Student: The target is a bacterial carrier domain-containing protein, with this sequence: MTTNDWTRAQLVECVLESVRQLLAVGADFNPQSDLVAAGLDSLAVTQLMLAIEERTGIWVDESRLTPDNLRSAETLAACVYEQLADG

The starting nanobody, numbered sequentially along its chain, is: QVQLVESGGGLVQAGGSLRLSCAASGITVSSVHVAWYRQDPGKQRALVARIGRLGRIRYDDSVKGRFTISRDNAKNTVHLQMNSLKPEDTAVYYCNAVDLDVRAEYWGQGTQVTVSS

Here is the predicted structure of the unmutated complex.
């Protein structure tokens, strides 16, 4: 599949895997878990976006990286998916 | 010790060109994400261009078609070719490297680009 065929569910898994490699979270970390509570800061946001782009080819516009969108893997993946659908 | 050393900045008239270079030591430019950021006084640094370790290239919309980022692995150097320069391009330009394997970020000291009308 090309990068344009990503489903929302696949993006959630991609984001979760990236978070697990970047932040020291356990196996029970799930799509609704709070990213800030897990250690997401401004540097980690940059690193997470780079990891997502490396896996997917999708770079999320900075204007979409709001606190609400960065709350969890699920909300961030939805943000990535919406950008893909808009482009 | 990781160092990023920028060069190639200066004063140029509008419509002119500059070539910025970011020479790296202590890391290999093909193993990290390398980017050029700009900073205007009183503002946050903003992405201008990035070349990922896998070769993906991204530009800010304001520089597309005018700027070209490239990587010279033999010299361990990343370049930013800046063509058709505008006064709005005036800023300090910083080289940035992100190594995802060791969770590290590095910055150069910056190089001034000044474009006169």
């Amino acid at each position: 599949m090309t990068t344009n065929d990503w489903t929302r569910a696949q993006l959630v898994e991609c984001v979760l895997e990236s978070v697990r490699q970047l932040l020291a979270v356990g196996a029970d970390f799930n799509p609704q878990s709070d990213l800030v509570a897990a250690g997401l800061d401004s540097l980690a946001v940059t690193q997470l976006m780079l990891a997502i782009e490396e896996r997917t080819g999708i770079w999320v516009d900075e204007s979409r990286l709001t606190p609400d969108n960065l709350r969890s893997a699920e909300t961030l993946a939805a943000c990535v998916y919406e950008q893909l659908a808009d482009g | 010790q990781v160092q990023l050393v920028e060069s190639g900045g200066g004063l140029v008239q509008a419509g002119g060109s500059l070539r910025l270079s970011c020479a790296a030591s202590g890391i290999t430019v093909s193993s990290v994400h390398v980017a050029w950021y700009r900073q205007d006084p009183g503002k946050q640094r903003a992405l201008v261009a990035r070349i990922g370790r896998l070769g993906r290239i991204r530009y800010d919309d304001s520089v597309k078609g005018r700027f070209t980022i490239s990587r010279d692995n033999a010299k361990n150097t990343v370049h930013l070719q800046m063509n058709s320069l505008k006064p709005e391009d005036t800023a300090v330009y910083y080289c940035n490297a992100v190594d995802l394997d060791v969770r590290a970020e590095y910055w150069g000291q910056g190089t001034q680009v000044t474009v006169s009308s």

Tutor: All structures and outcomes here are computed, so every verdict on binding rests on a predicted interface and not on a measurement.

Student: What happens with tyrosine in place of the binder's Val98, in CDR3?

Tutor: That is predicted to destabilize the complex. Val98 rests against the target's helical Leu50, and with tyrosine the binder has no reliable placement. The ring may be too bulky there. The starting design remains the template, the best so far, on which each candidate is built.

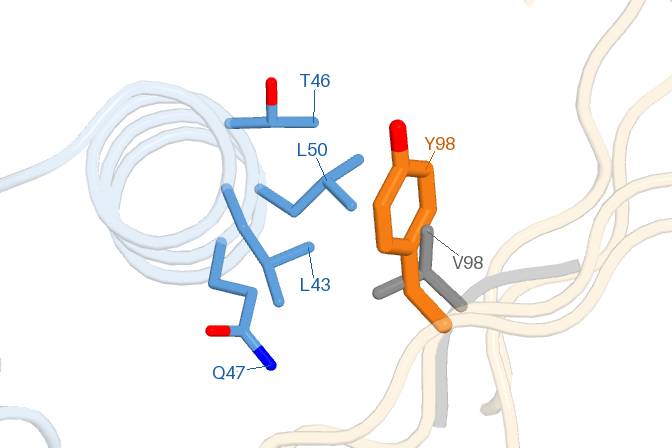
Tyrosine in place of Val98 near the target's Leu43, Thr46, Gln47 and Leu50, with the old side chain gray, the new one orange and the target's residues blue. These views use one predicted model apiece and draw its polar contacts as dashes; the discussion ignores those that don't recur across predictions.

Student: And leucine in place of Val98?

Tutor: It also comes out behind in the prediction. Leucine is as suited as valine to a greasy partner like the target's Leu50, yet the docking becomes uncertain. I infer that size or shape matters as well as hydrophobicity.

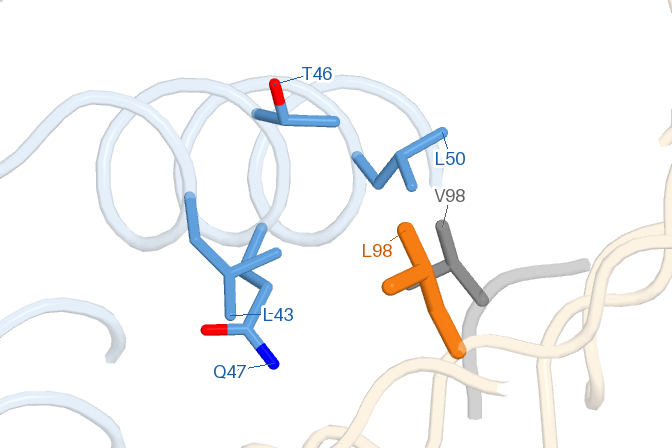
Leucine in place of Val98, with the target's Leu43, Thr46, Gln47 and Leu50.

Student: In CDR2, how about asparagine in place of Arg50 and tyrosine in place of Arg53?

Tutor: The pair is expected to hurt. In the template, Arg50 lies against the target's Leu50 and Trp59, while Arg53 forms a salt bridge with its Glu54. The candidate finds no dependable position. Lost reach and lost charge are both plausible causes, and I can't separate them.

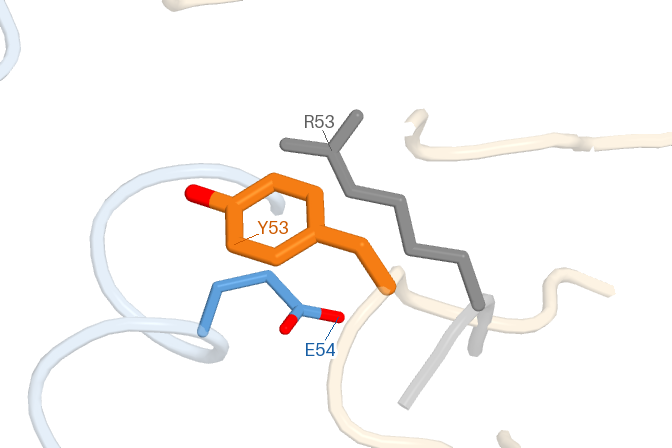
Tyrosine in place of Arg53, with the target's Glu54.

Student: What about isoleucine in place of Arg56 and phenylalanine in place of Arg58, in the same loop?

Tutor: Together they are predicted to destabilize the complex. The arginines meet a target loop, Arg56 at Gly57 and Arg58 at Trp59, and without them the arrangement is unresolved. Removing positive charge may be costly near this acidic stretch, though either swap could be responsible.

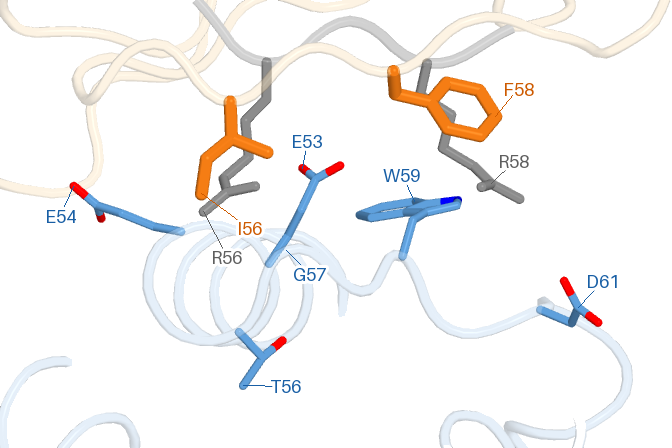
Isoleucine in place of Arg56 and phenylalanine in place of Arg58, with the target's Glu53, Glu54, Thr56, Gly57, Trp59 and Asp61.

Student: Suppose CDR3 has lysine in place of Arg103.

Tutor: The prediction is about level. Like arginine, lysine leans on the target's Leu22 and hydrogen-bonds to its backbone, so another long, positive side chain seems adequate here. An added backbone hydrogen bond with the target's Gln47 brings no clear benefit, and the template keeps arginine.

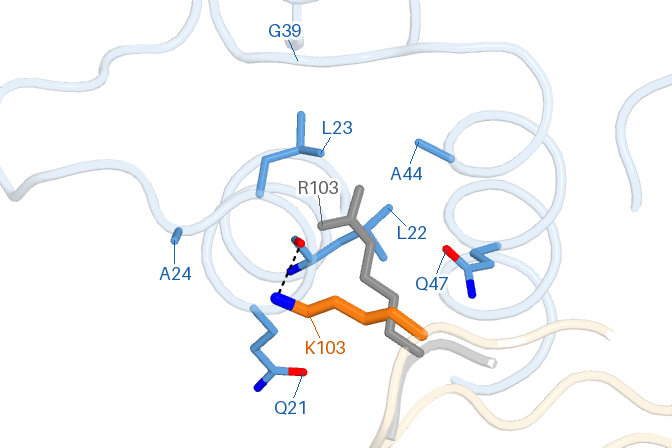
Lysine in place of Arg103, with target residues including Gln21, Leu22 and Gln47.

Student: And asparagine in place of Arg56, alone?

Tutor: It is expected to make little difference. The contact with the target's Gly57 gives way to a faint brush with its Glu53. Arginine seems dispensable here in this template, but the swap isn't carried forward.

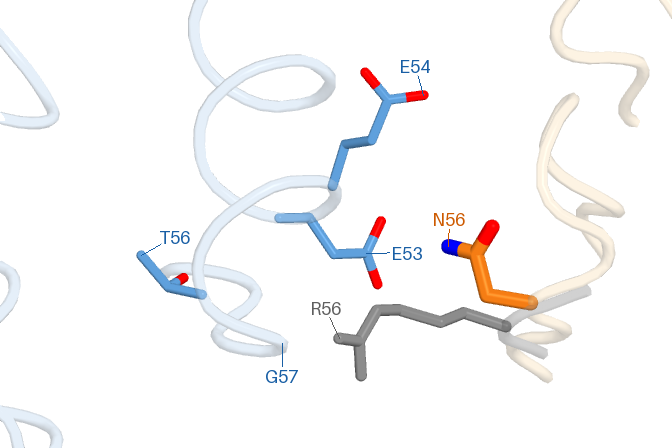
Asparagine in place of Arg56, with the target's Glu53, Glu54, Thr56 and Gly57.

Student: What if tyrosine in place of Val98 comes with isoleucine in place of Arg103?

Tutor: That candidate comes out behind in the prediction. The original residues touch the target's Leu50 and Leu22, respectively, and the new pair leaves no trustworthy fit. Isoleucine's side chain can't donate arginine's hydrogen bond, but tyrosine is unfavorable alone, so isoleucine's share is unknown.

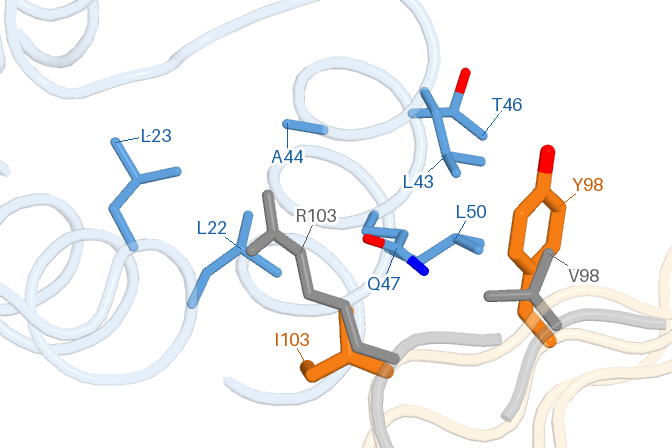
Isoleucine in place of Arg103 and tyrosine in place of Val98, with target residues including Leu22, Leu43, Gln47 and Leu50.

Student: How does aspartate in place of Leu54 fare, in CDR2?

Tutor: It comes out roughly even in the prediction. Leu54 sits against the target's Glu54, which aspartate only grazes, while the binder's His33 gains a hydrogen bond to that glutamate. The new bond may offset the lost packing and the closeness of like charges. Leucine stays.

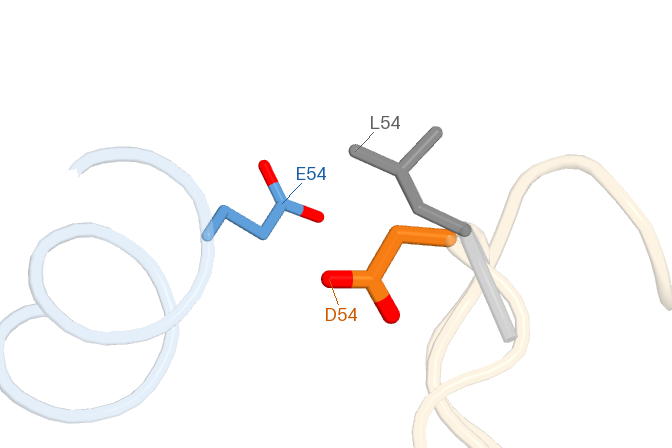
Aspartate in place of Leu54, with the target's Glu54.

Student: Then valine in place of Leu54, with methionine in place of Arg103?

Tutor: This combination is expected to hurt. The template's contacts from these positions, to the target's Glu54 and Leu22, give way to an uncertain docking. Since position 54 tolerates aspartate, I suspect methionine's lack of charge and of a side-chain hydrogen-bond donor, but neither swap is isolated.

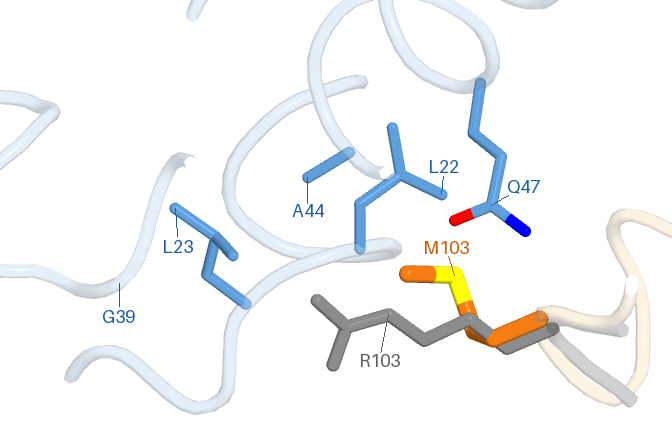
Methionine in place of Arg103, with target residues including Leu22, Ala44 and Gln47.

Student: What does phenylalanine in place of His33 do, in CDR1?

Tutor: It is predicted to stabilize the complex. Histidine touches the target's Leu50, whereas phenylalanine lies against both Leu50 and Glu54, although the binder's Leu100 loses touch with Leu50. A larger, nonpolar ring probably covers the leucine and the glutamate's carbon stem better. This candidate becomes the template.

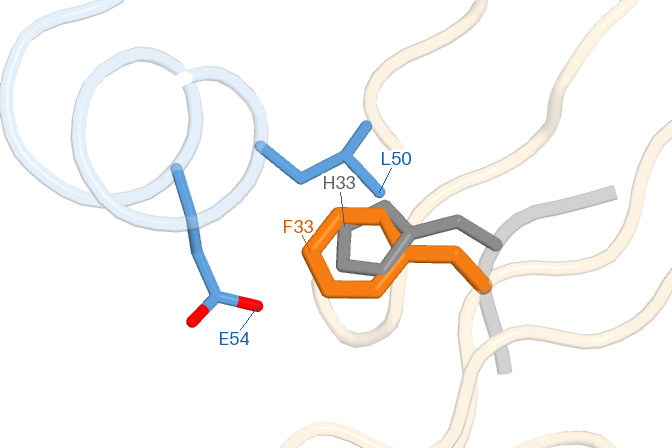
Phenylalanine in place of His33, with the target's Leu50 and Glu54.

Student: How about glycine in place of both Val102 and Ala104, in CDR3?

Tutor: That comes out far ahead in the prediction. Val102 has no steady target contact, but Gly102 makes a backbone hydrogen bond with the target's Gln47, and the binder's Asp99 gains one too. Position 104 only skims Gln47, before and after. Glycine allows backbone angles that other residues resist, so the loop may settle more closely against the helix. The swaps share the credit, and both join the template.

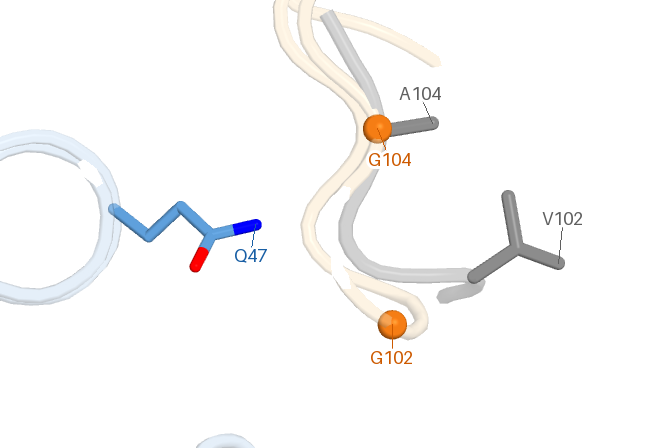
Glycine in place of Ala104 and Val102, with the target's Gln47.

Student: On that template, what about histidine in place of Arg103?

Tutor: It is expected to hurt badly. In this template, Arg103 forms a salt bridge with the target's loop residue Asp41 and rests on its Leu43. Histidine contacts the target's Leu22 instead, and a salt bridge from the binder's Arg58 to the target's Glu53 also disappears. Being shorter and mostly uncharged, histidine is probably a poor partner for Asp41.

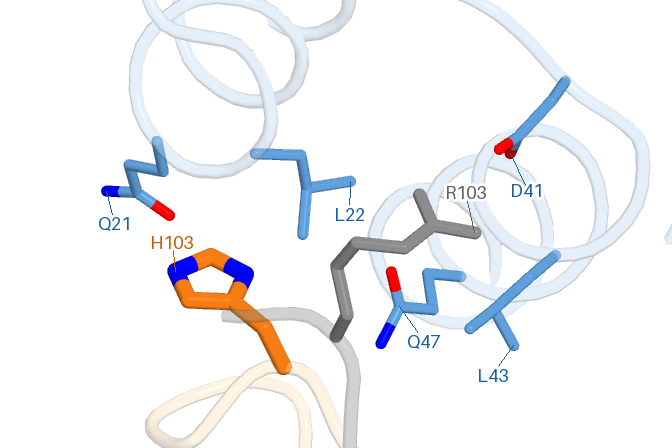
Histidine in place of Arg103, with the target's Gln21, Leu22, Asp41, Leu43 and Gln47.

Student: And lysine in place of Arg53, with methionine in place of Leu100?

Tutor: The prediction puts this candidate far behind. Methionine keeps leucine's contacts with the target's Gln47 and Ala51, but lysine hardly reaches the target's Glu54, and that salt bridge is lost. This suggests that arginine's reach and broad charged tip matter, although methionine may contribute to the drop.

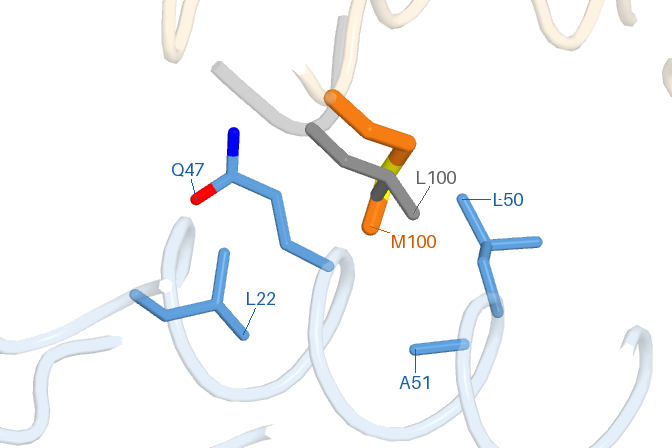
Methionine in place of Leu100, with the target's Leu22, Gln47, Leu50 and Ala51.

Student: What if leucine in place of Phe33 accompanies lysine in place of Arg53?

Tutor: They are predicted to destabilize the complex severely. Phe33 covers the target's Leu50 and Glu54, and Arg53 pairs with that same glutamate. With both changed, the binder has no convincing position. Both swaps may weaken the hold on one patch, but I can't apportion the loss.

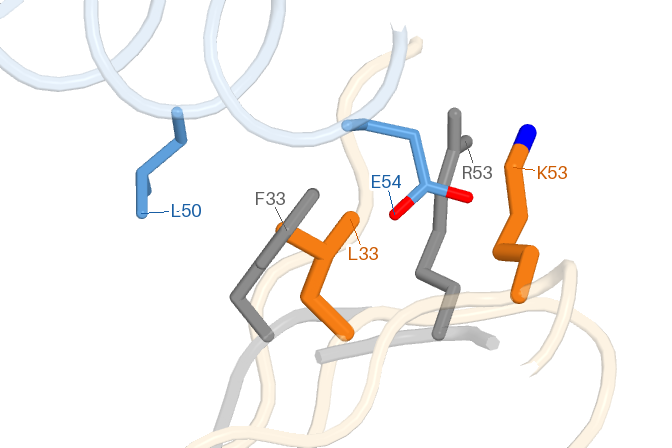
Leucine in place of Phe33 and lysine in place of Arg53, with the target's Leu50 and Glu54.

Student: How does aspartate in place of Leu100 do, in CDR3?

Tutor: Expect it to hurt a great deal. Leucine nestles against the target's Gln47 and Ala51, and with aspartate the placement becomes unreliable. The likely reason is that it removes hydrophobic cover and brings a negative charge to a spot with no positive partner.

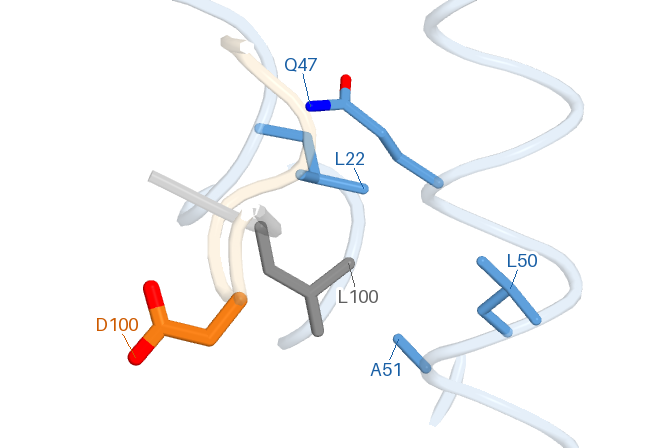
Aspartate in place of Leu100, laid onto the earlier design's pose, with the target's Leu22, Gln47, Leu50 and Ala51.

Student: What does tyrosine in place of Val98 do in the present template?

Tutor: It comes out far behind in the prediction. Tyrosine keeps valine's contact with the target's Leu50 and adds Leu43 and Thr46. However, the binder's Glu105 loses the target's Leu43, and its Arg56 loses the target's Glu53. The ring may wedge its neighbors away, so touching more of the target at one position needn't improve the whole fit.

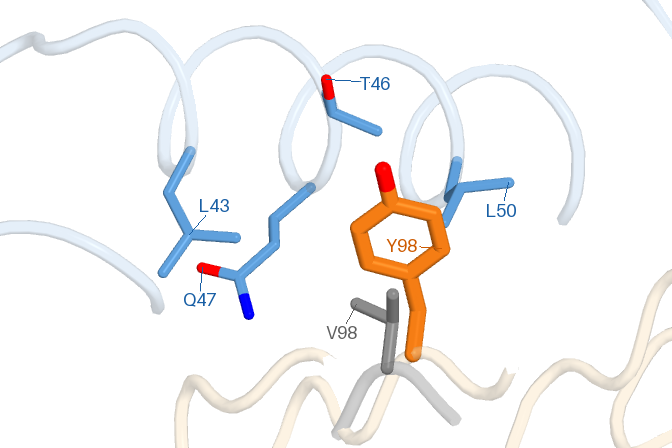
Tyrosine in place of Val98, with the target's Leu43, Thr46, Gln47 and Leu50.

Student: What about serine in place of Arg50 and methionine in place of Gly102?

Tutor: A large destabilization is predicted. Arg50 lies along the target's Leu50 and Gly102 bonds through the backbone with its Gln47, but the candidate has no well-defined docking. Serine may be too short, or methionine may restrict the loop, and the pairing can't tell us which.

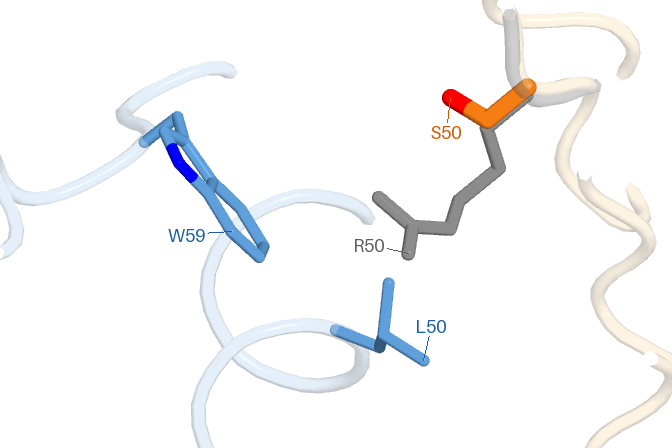
Serine in place of Arg50, laid onto the earlier design's pose, with the target's Leu50 and Trp59.

Student: And phenylalanine in place of Arg103?

Tutor: That is expected to hurt substantially, with no dependable placement. A phenyl ring could in principle cover the target's Leu43, but it can't replace the salt bridge to its Asp41. As with histidine, the missing long, positive side chain is the probable cause.

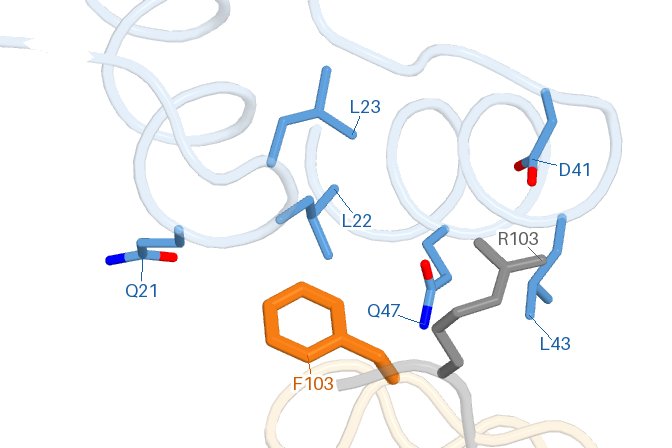
Phenylalanine in place of Arg103, laid onto the earlier design's pose, with target residues including Leu22, Asp41 and Leu43.

Student: Which design is best overall?

Tutor: The template carrying Phe33, Gly102 and Gly104. It comes out far ahead of the start in the prediction, though its modelled interface is only moderately confident. Its sequence is: QVQLVESGGGLVQAGGSLRLSCAASGITVSSVFVAWYRQDPGKQRALVARIGRLGRIRYDDSVKGRFTISRDNAKNTVHLQMNSLKPEDTAVYYCNAVDLDGRGEYWGQGTQVTVSS

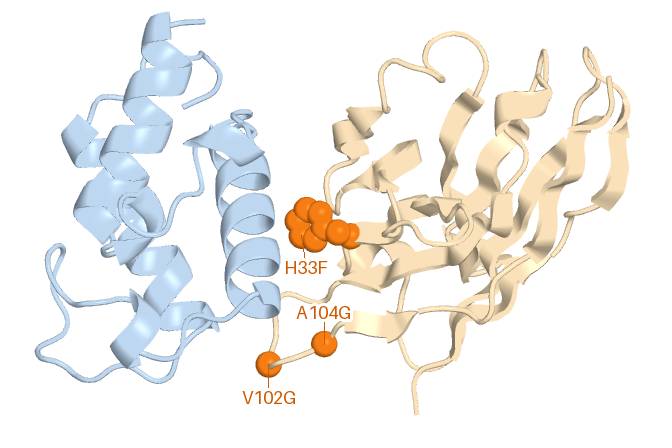
The whole final complex, with the target pale blue, the binder pale orange and the side chains that differ from the start as orange spheres.

Student: So what does this target want from a binder?

Tutor: The predictions favor a close hydrophobic fit on its helical face: the binder's Phe33 and compact Val98 on the target's Leu50, with Arg50 alongside, and the binder's Leu100 on the target's Gln47 and Ala51. They favor the glycine pair at 102 and 104, with backbone hydrogen bonds from positions 99 and 102 to Gln47.

Around that core, they favor long, positive side chains facing the target's acids: Arg103 to Asp41, Arg53 to Glu54 and Arg58 to Glu53. The case is clearest for Arg103, since the other two change only in paired swaps. Binder positions 54 and 56 look more forgiving, at least in the starting design. The predictions argue against larger side chains at 98, a negative charge at 100, and histidine or phenylalanine at 103.